Q: An arginine stands out among the phenylalanines and prolines at this site on nitrogen regulatory protein P-II, the target of a nanobody.

The target sequence is: MTTPATKISIVAERFLLPQIERVLEAERVSGYSIFPGGGKGAHGIHPVDGASLVREFSIVKLEAVILDRPAAERIAEALARESFQRHSGIVWLESVEVVRAEKF

The starting nanobody is: QVQLQESGGGLEQPGGSLRLSCATSGVTSRIYEIGWYRQAPGKQRELVATFIGERSTEYADFVEGRFTISRDNAKNTVYLQMNGLRPEDTAVYYCHALIDDPRTGSAKSYWGQGTQVTVSS

Computed backbone of the complex, before any changes:
């Protein structure tokens, strides 16, 4: 038996993690997964002065399965408005089916 | 159960120094990242400094070389040495870790309760 749901996926600079978590938790989404995206782009990128340096290790991906599609849409809009206006980030939604819906 | 406990905050004068400590306990999986965030009243929580993996570090631009993150794996403790303190460094400083969760195949975010740093104006 499967249940329709929405998967929200978020890729963003890691320093945005607290803001992203706050938006998710405001919609009562506590069952999200975090995939650190650091480590791959550090080769050949070294600080050469005291100025701000963009580091490829600053990326995370978050995923959550949300039964309430309108809540997922509100989260995506809030992230785009609040977090991604000044910083790199992307959020998308996918229709999915889940087997153990009571966990969400 | 994973716990992060901060200590070492306090009141300091501009130009002064503090050393924050974050003791970790209950960690049974790989730590992907561990470090420090801060939150001033009315502001969003922001990165200060963190270890990424085994050998990489990242510092926020506002640190400007004044703070140094370090760790003592034998004591399961991460430190933030804060020098050249300014009134704008006044905030609650939080220890944060991303720790592998083998049940889900992803990482989980853990936060300490925070330690207050106050720099007089």
């Amino acid at each position: 038996m499967t249940t329709p749901a929405t998967k929200i996926s978020i890729v963003a600079e890691r320093f945005l993690l607290p803001q992203i978590e706050r938006v998710l938790e405001a919609e009562r989404v506590s069952g999200y997964s975090i995939f650190p995206g650091g480590g791959k782009g550090a080769h050949g990128i070294h600080p050469v002065d005291g100025a701000s340096l963009v580091r490829e290790f600053s990326i995370v991906k978050l995923e959550a399965v949300i039964l309430d599609r309108p809540a997922a849409e509100r989260i995506a809009e809030a992230l785009a408005r609040e977090s991604f206006q000044r910083h790199s980030g992307i959020v998308w939604l996918e229709s999915v089916e889940v087997v153990r819906a009571e966990k969400f | 159960q994973v716990q992060l406990q901060e200590s070492g905050g306090g009141l300091e004068q501009p130009g002064g120094s503090l050393r924050l400590s974050c003791a970790t306990s209950g960690v049974t999986s790989r730590i992907y990242e561990i470090g420090w965030y801060r939150q001033a009243p009315g502001k969003q929580r922001e990165l200060v400094a963190t270890f990424i993996g085994e050998r990489s570090t990242e510092y926020a631009d506002f640190v400007e070389g004044r703070f140094t993150i370090s760790r003592d794996n034998a004591k399961n403790t991460v430190y933030l040495q804060m020098n050249g303190l300014r009134p704008e460094d006044t905030a609650v400083y939080y220890c944060h870790a991303l720790i592998d969760d083998p049940r889900t195949g992803s990482a989980k975010s853990y936060w300490g309760q925070g330690t207050q740093v106050t720099v007089s104006s």

How do they meet?

A: With each chain numbered sequentially, not by an antibody scheme, that arginine is the target's Arg14, and it forms salt bridges with binder Glu33 and Glu58. The binder's framework covers the target's helical Phe15, Pro18 and Gln19, while CDR3 follows the target strand from Ser33 to Pro36. All structures and binding effects here, however plausible, are computed rather than measured.

Q: The binder's Gly105 grazes target Phe35, and its Ala107 rests on target Ile34 and Pro36, with a backbone hydrogen bond to Ile34. With p.Gly105Lys + p.Ala107Met in CDR3, is predicted binding tightened or loosened?

A: Seemingly neither, so the parent sequence, the best so far, stays. Met107 keeps those contacts and adds target Phe35, which Lys105 only brushes. The binder shifts and its Leu98 leaves target Ile34, perhaps offsetting the extra packing.

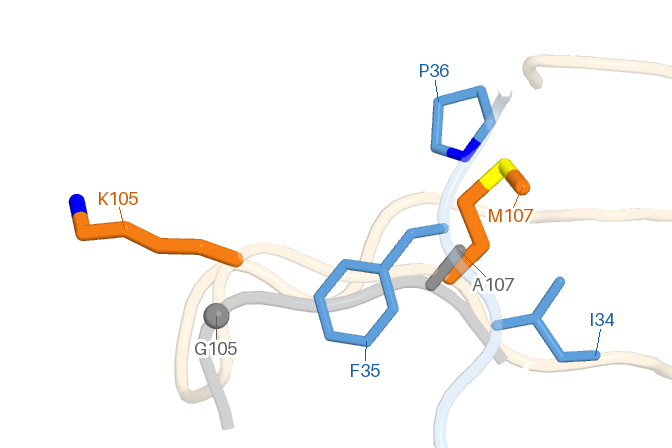
The p.Gly105Lys + p.Ala107Met changes, with old side chains gray, new ones orange, and target Ile34, Phe35 and Pro36 blue. Throughout, dashed lines are the polar contacts of just the one model drawn; the text counts only contacts that most of the models share.

Q: Binder Tyr32, in CDR1, lies against target Pro36, as does binder Ala107, while Thr104 in CDR3 has no lasting contact. Might p.Tyr32Lys + p.Thr104Ser + p.Ala107Met be expected to bind more poorly?

A: No; it should bind better, and it becomes the parent sequence. The binder shifts, bringing its Lys32, Leu98 and Met107 against target Phe57. Met107 also gains target Phe35, and Leu98 trades target Ile34 for Leu17. Enclosing the Phe57 ring plausibly helps, though no single change can be credited.

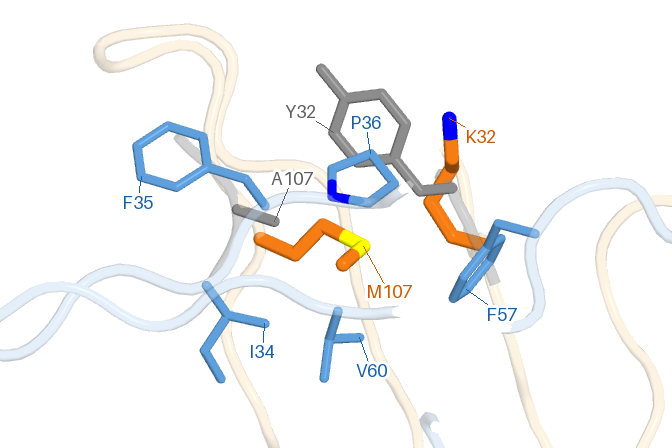
The p.Tyr32Lys + p.Ala107Met changes with target Ile34, Phe35, Pro36 and Phe57.

Q: Binder Ser56, in CDR2, has no stable partner, and Ser106 in CDR3 sits against target Phe35. Can p.Ser56Thr + p.Ser106Arg out-bind the parent sequence in the predictions?

A: No, it falls far short, with no reliable placement on the target. A long, charged arginine may fit badly beside Phe35, but the two changes are not separated.

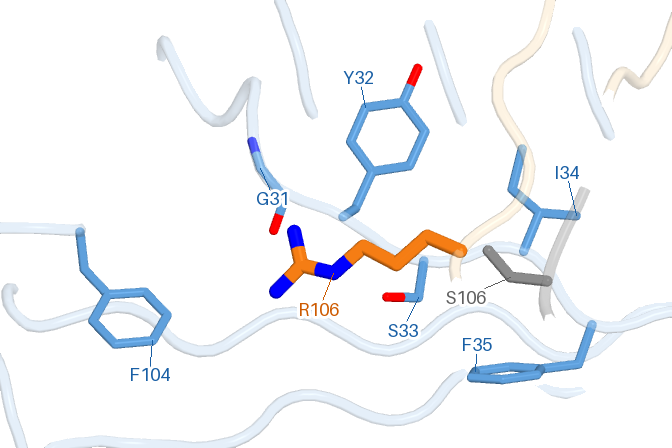
The p.Ser106Arg change with target Ser33, Ile34 and Phe35.

Q: The binder's Lys32 touches target Phe57, its Ser106 touches target Phe35, and its CDR2 residue Thr57 touches nothing consistently. Predicted gain, loss or no change from p.Lys32Ile + p.Thr57Glu + p.Ser106Tyr?

A: Loss, and a large one. The bound arrangement is uncertain. Bulk at binder position 106 is again a suspect, although either accompanying change could contribute.

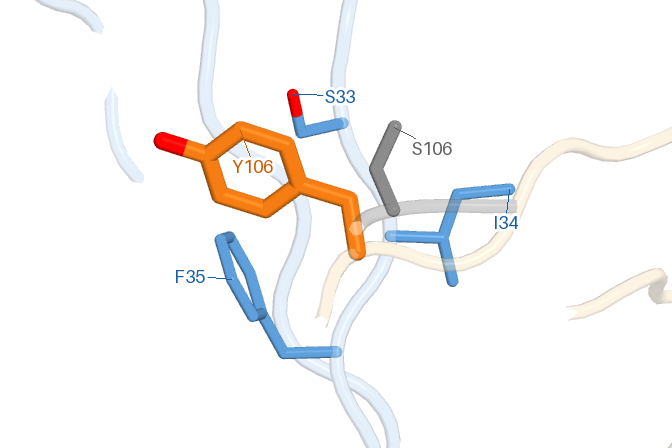
The p.Ser106Tyr change with target Ser33, Ile34 and Phe35.

Q: Binder Gly105 only skims target Phe35. Is p.Gly105Lys alone predicted to bind less well than the parent sequence?

A: No, about as well, and it is not kept. The lysine just brushes target Phe35 and Pro36, probably burying too little surface to matter.

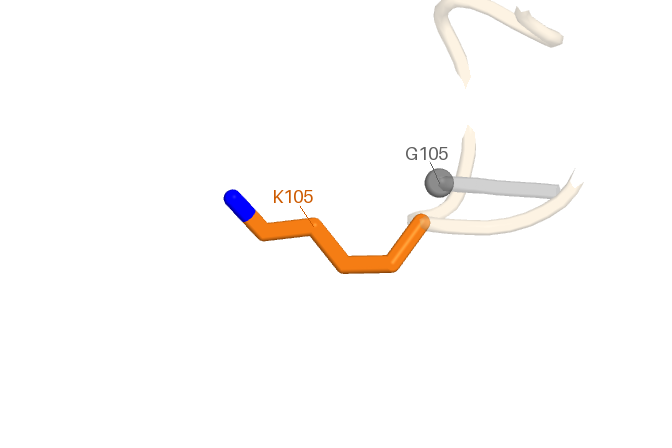
The p.Gly105Lys change, with no target residue near enough to draw.

Q: Binder Gly53, in CDR2, makes no persistent contact. With p.Gly53Leu, is modelled binding tightened or loosened?

A: Neither, it seems, and the parent sequence stands. Leucine finds no steady partner either, so its hydrophobic surface apparently goes unused.

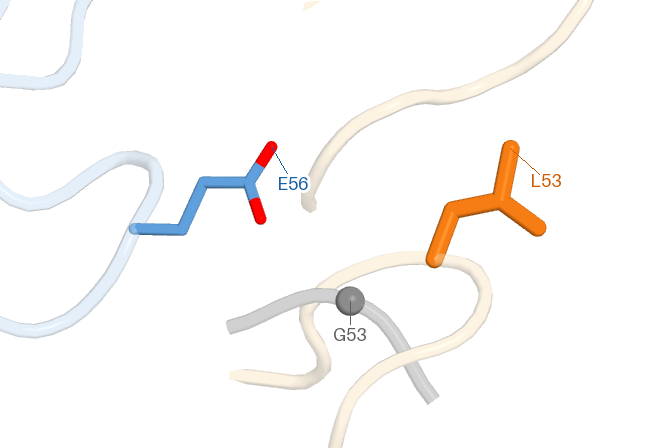
The p.Gly53Leu change with target Glu56.

Q: The binder's Glu33, in CDR1, pairs with target Arg14, its Gly53 is free, and its Leu98, in CDR3, meets target Leu17 and Phe57. Might p.Glu33Trp + p.Gly53Asn + p.Leu98Phe be expected to bind more poorly?

A: Yes, far poorer binding is expected, and no convincing complex emerges. Two large aromatic side chains may overcrowd the region around Arg14 and Phe57, but the blame cannot be divided.

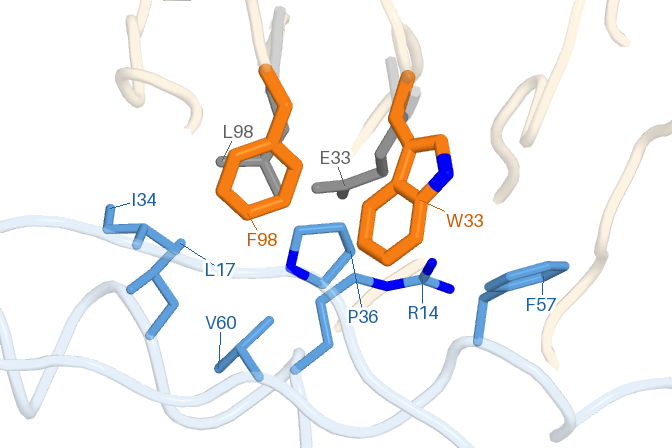
The p.Glu33Trp + p.Leu98Phe changes with target Arg14, Leu17 and Phe57.

Q: Binder Thr57 has no regular contact, and binder Gly105 lightly touches target Phe35. Can p.Thr57Ser + p.Gly105Leu be expected to out-bind the parent sequence?

A: No, this mutant ties and is set aside. Like lysine, Leu105 merely grazes target Phe35 and Pro36, suggesting a tolerant position at the rim of the interface.

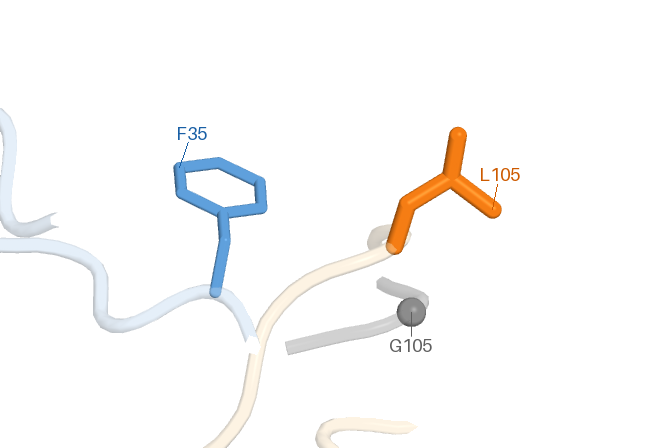
The p.Gly105Leu change with target Phe35.

Q: Binder Ser109, in CDR3, hydrogen-bonds to Glu21 on the target helix. Gain, loss or no change in computed binding from p.Ser109Gly?

A: Loss, and the binder's placement becomes unclear. Glycine lacks the hydroxyl that can donate a hydrogen bond to the carboxylate, and it may also make the loop floppier.

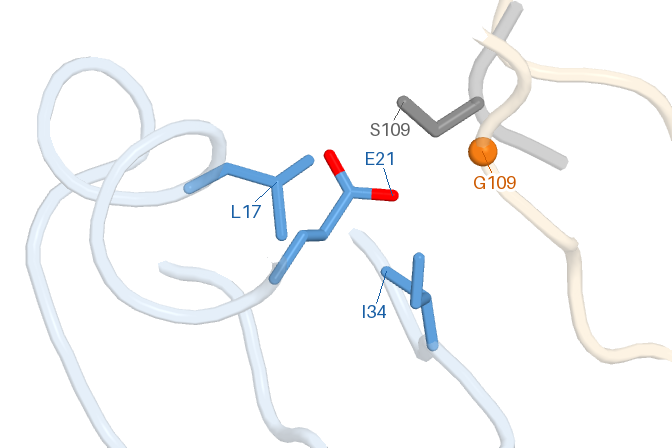
The p.Ser109Gly change with target Leu17, Glu21 and Ile34.

Q: Binder Ile52, in CDR2, leans on target Arg14 and Phe57. Does p.Ile52Val bind less well than the parent sequence, as modelled?

A: No, it is predicted to bind better, and the change is carried forward. Valine keeps both contacts and adds target Glu56, although binder Glu33 loses its salt bridge to Arg14. The shorter branched side chain may let the surfaces settle together more comfortably.

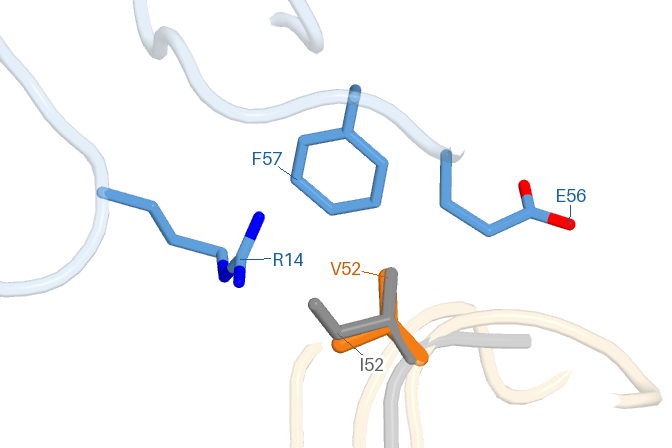
The p.Ile52Val change with target Arg14, Glu56 and Phe57.

Q: Binder Ser56 now hydrogen-bonds to the backbone of target Val54, and binder Ser106 still meets target Phe35. With p.Ser56Asp + p.Ser106Arg, is predicted binding tightened or loosened?

A: Greatly loosened, by the look of it, with no dependable bound structure. Aspartate's side chain cannot donate a hydrogen bond as serine's can, and arginine again brings bulk beside Phe35. Either could be responsible.

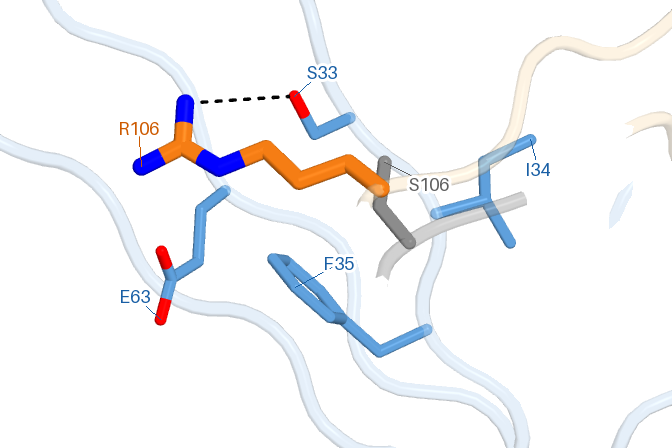
The p.Ser106Arg change with target Ser33, Ile34, Phe35 and Glu63.

Q: Binder Glu33 now only brushes target Arg14 and Phe57. Might p.Glu33Trp alone be expected to bind more poorly?

A: Yes, poorer binding is expected. Tryptophan lies against target Arg14, Pro36 and Phe57, but binder Val52 loses Arg14, and binder Leu98 and Met107 lose Phe57. The large ring seems to win its contacts by displacing its neighbours.

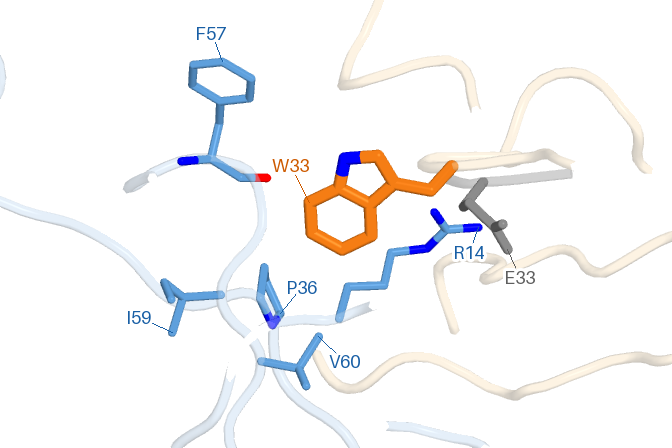
The p.Glu33Trp change with target Arg14, Pro36 and Phe57.

Q: Binder Gly53 is now just within reach of target Glu56. Can p.Gly53Arg out-bind the parent sequence in the predictions?

A: No, it falls far short. The arginine skims target Gly38 instead. Binder Glu33 regains its salt bridge, binder Glu58 hydrogen-bonds to target Ser58, and binder Leu98 returns to target Ile34. However, binder Lys32 and Val52 lose target Phe57, and Val52 also loses target Arg14. Since leucine is tolerated here in an earlier parent sequence, the cause may be arginine's charge or reach, or a closer fit with Val52.

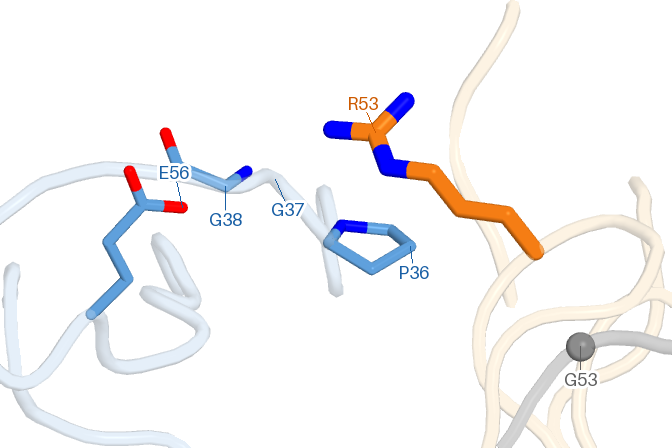
The p.Gly53Arg change with target Pro36, Gly37, Gly38 and Glu56.

Q: Binder Arg55, in CDR2, grazes target Val54. Binder Leu98 contacts target Arg14, Leu17 and Phe57, and binder Met107 covers target Ile34 to Pro36 and Phe57. Predicted gain, loss or no change from p.Arg55Ile + p.Leu98Asn + p.Met107Thr?

A: A large loss, and the mutant has no trustworthy position on the target. Polar asparagine and short threonine probably cover this hydrophobic patch poorly, though none of the changes is isolated.

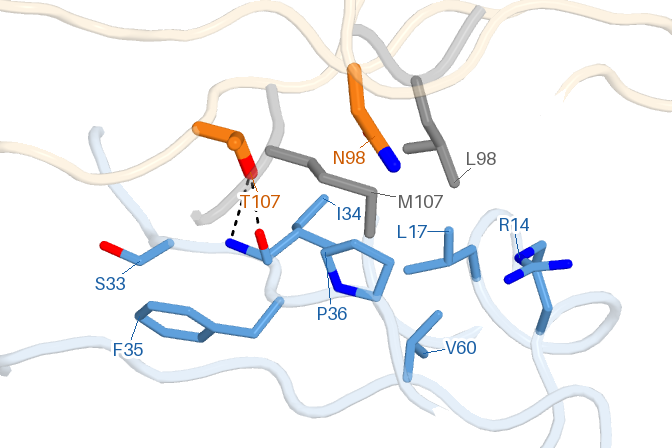
The p.Leu98Asn + p.Met107Thr changes with target Arg14, Leu17, Ile34, Phe35 and Pro36.

Q: Binder Glu33 makes only glancing contact with target Arg14 and Phe57, and Lys108 in CDR3 has no steady partner. Is p.Glu33Ser + p.Lys108Arg predicted to bind less well than the parent sequence?

A: No, it should bind better, and both changes are kept. The binder's Ser33 grazes the same residues and its Arg108 remains unengaged, so the contacts do not explain the gain.

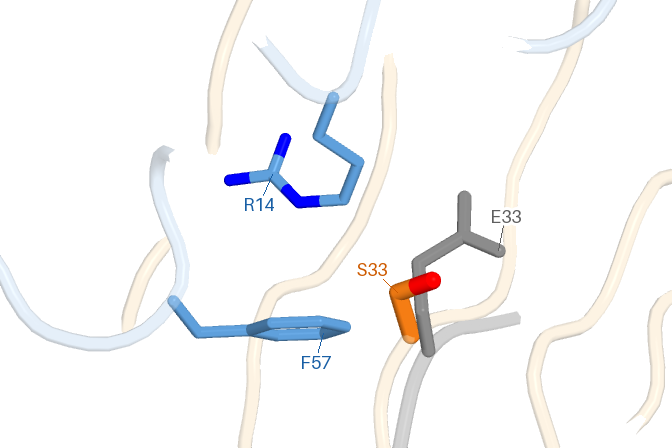
The p.Glu33Ser change with target Arg14 and Phe57.

Q: Binder Glu58, in CDR2, holds a salt bridge with target Arg14. With p.Glu58Tyr, is computed binding tightened or loosened?

A: Much loosened, by the look of it. Tyrosine finds no lasting contact. Binder Ser33 gains a hydrogen bond to Arg14, but binder Val52 and Leu98 come away from that arginine, and Leu98 also leaves target Phe57. The salt bridge may hold Arg14 where these side chains can pack against it.

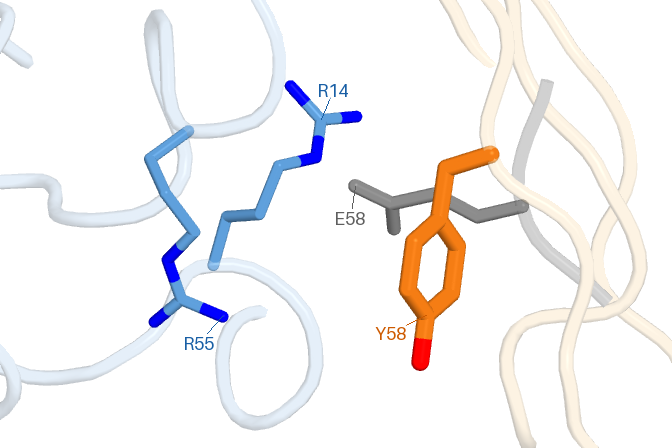
The p.Glu58Tyr change with target Arg14 and Arg55.

Q: Which design comes out best overall?

A: The one carrying p.Tyr32Lys + p.Glu33Ser + p.Ile52Val + p.Thr104Ser + p.Ala107Met + p.Lys108Arg. It is predicted to bind far better than the starting nanobody, with moderate confidence in the modelled interface.

Its sequence is: QVQLQESGGGLEQPGGSLRLSCATSGVTSRIKSIGWYRQAPGKQRELVATFVGERSTEYADFVEGRFTISRDNAKNTVYLQMNGLRPEDTAVYYCHALIDDPRSGSMRSYWGQGTQVTVSS

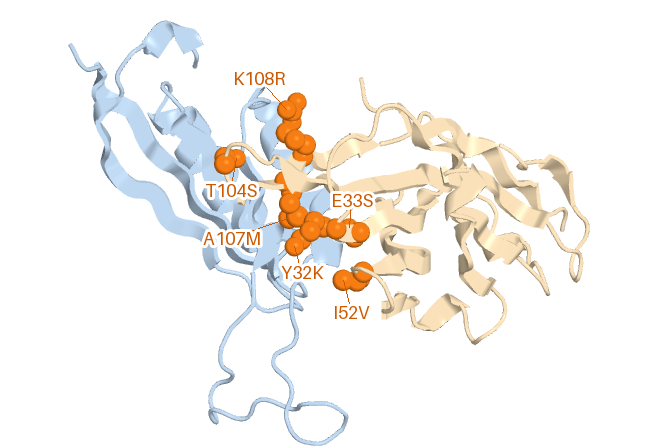
The whole final complex, with the target pale blue, the binder pale orange, and side chains that differ from the start as orange spheres.

Q: What does this target want from a binder?

A: The predictions favor nonpolar packing around target Phe57, supplied by binder Val52, Leu98, Met107 and probably the aliphatic stem of Lys32, with Met107 also bonded backbone to backbone with target Ile34. They favor two polar anchors as well: an acid at binder position 58 for target Arg14, and a hydrogen-bonding serine at binder position 109 for target Glu21. The framework's Tyr37, Gln44, Arg45, Leu47 and Trp111 cover the target helix, though no mutant tests them.

Elsewhere on the binder, the predictions favor small residues at 33 and, less certainly, 106, while lysine or leucine at 105 adds nothing evident. They argue against tryptophan at 33, arginine at 53, removing either anchor and, tentatively, polar replacements at 98 and 107. New contacts are not expected to pay when they cost the existing packing around the target's Arg14 and Phe57.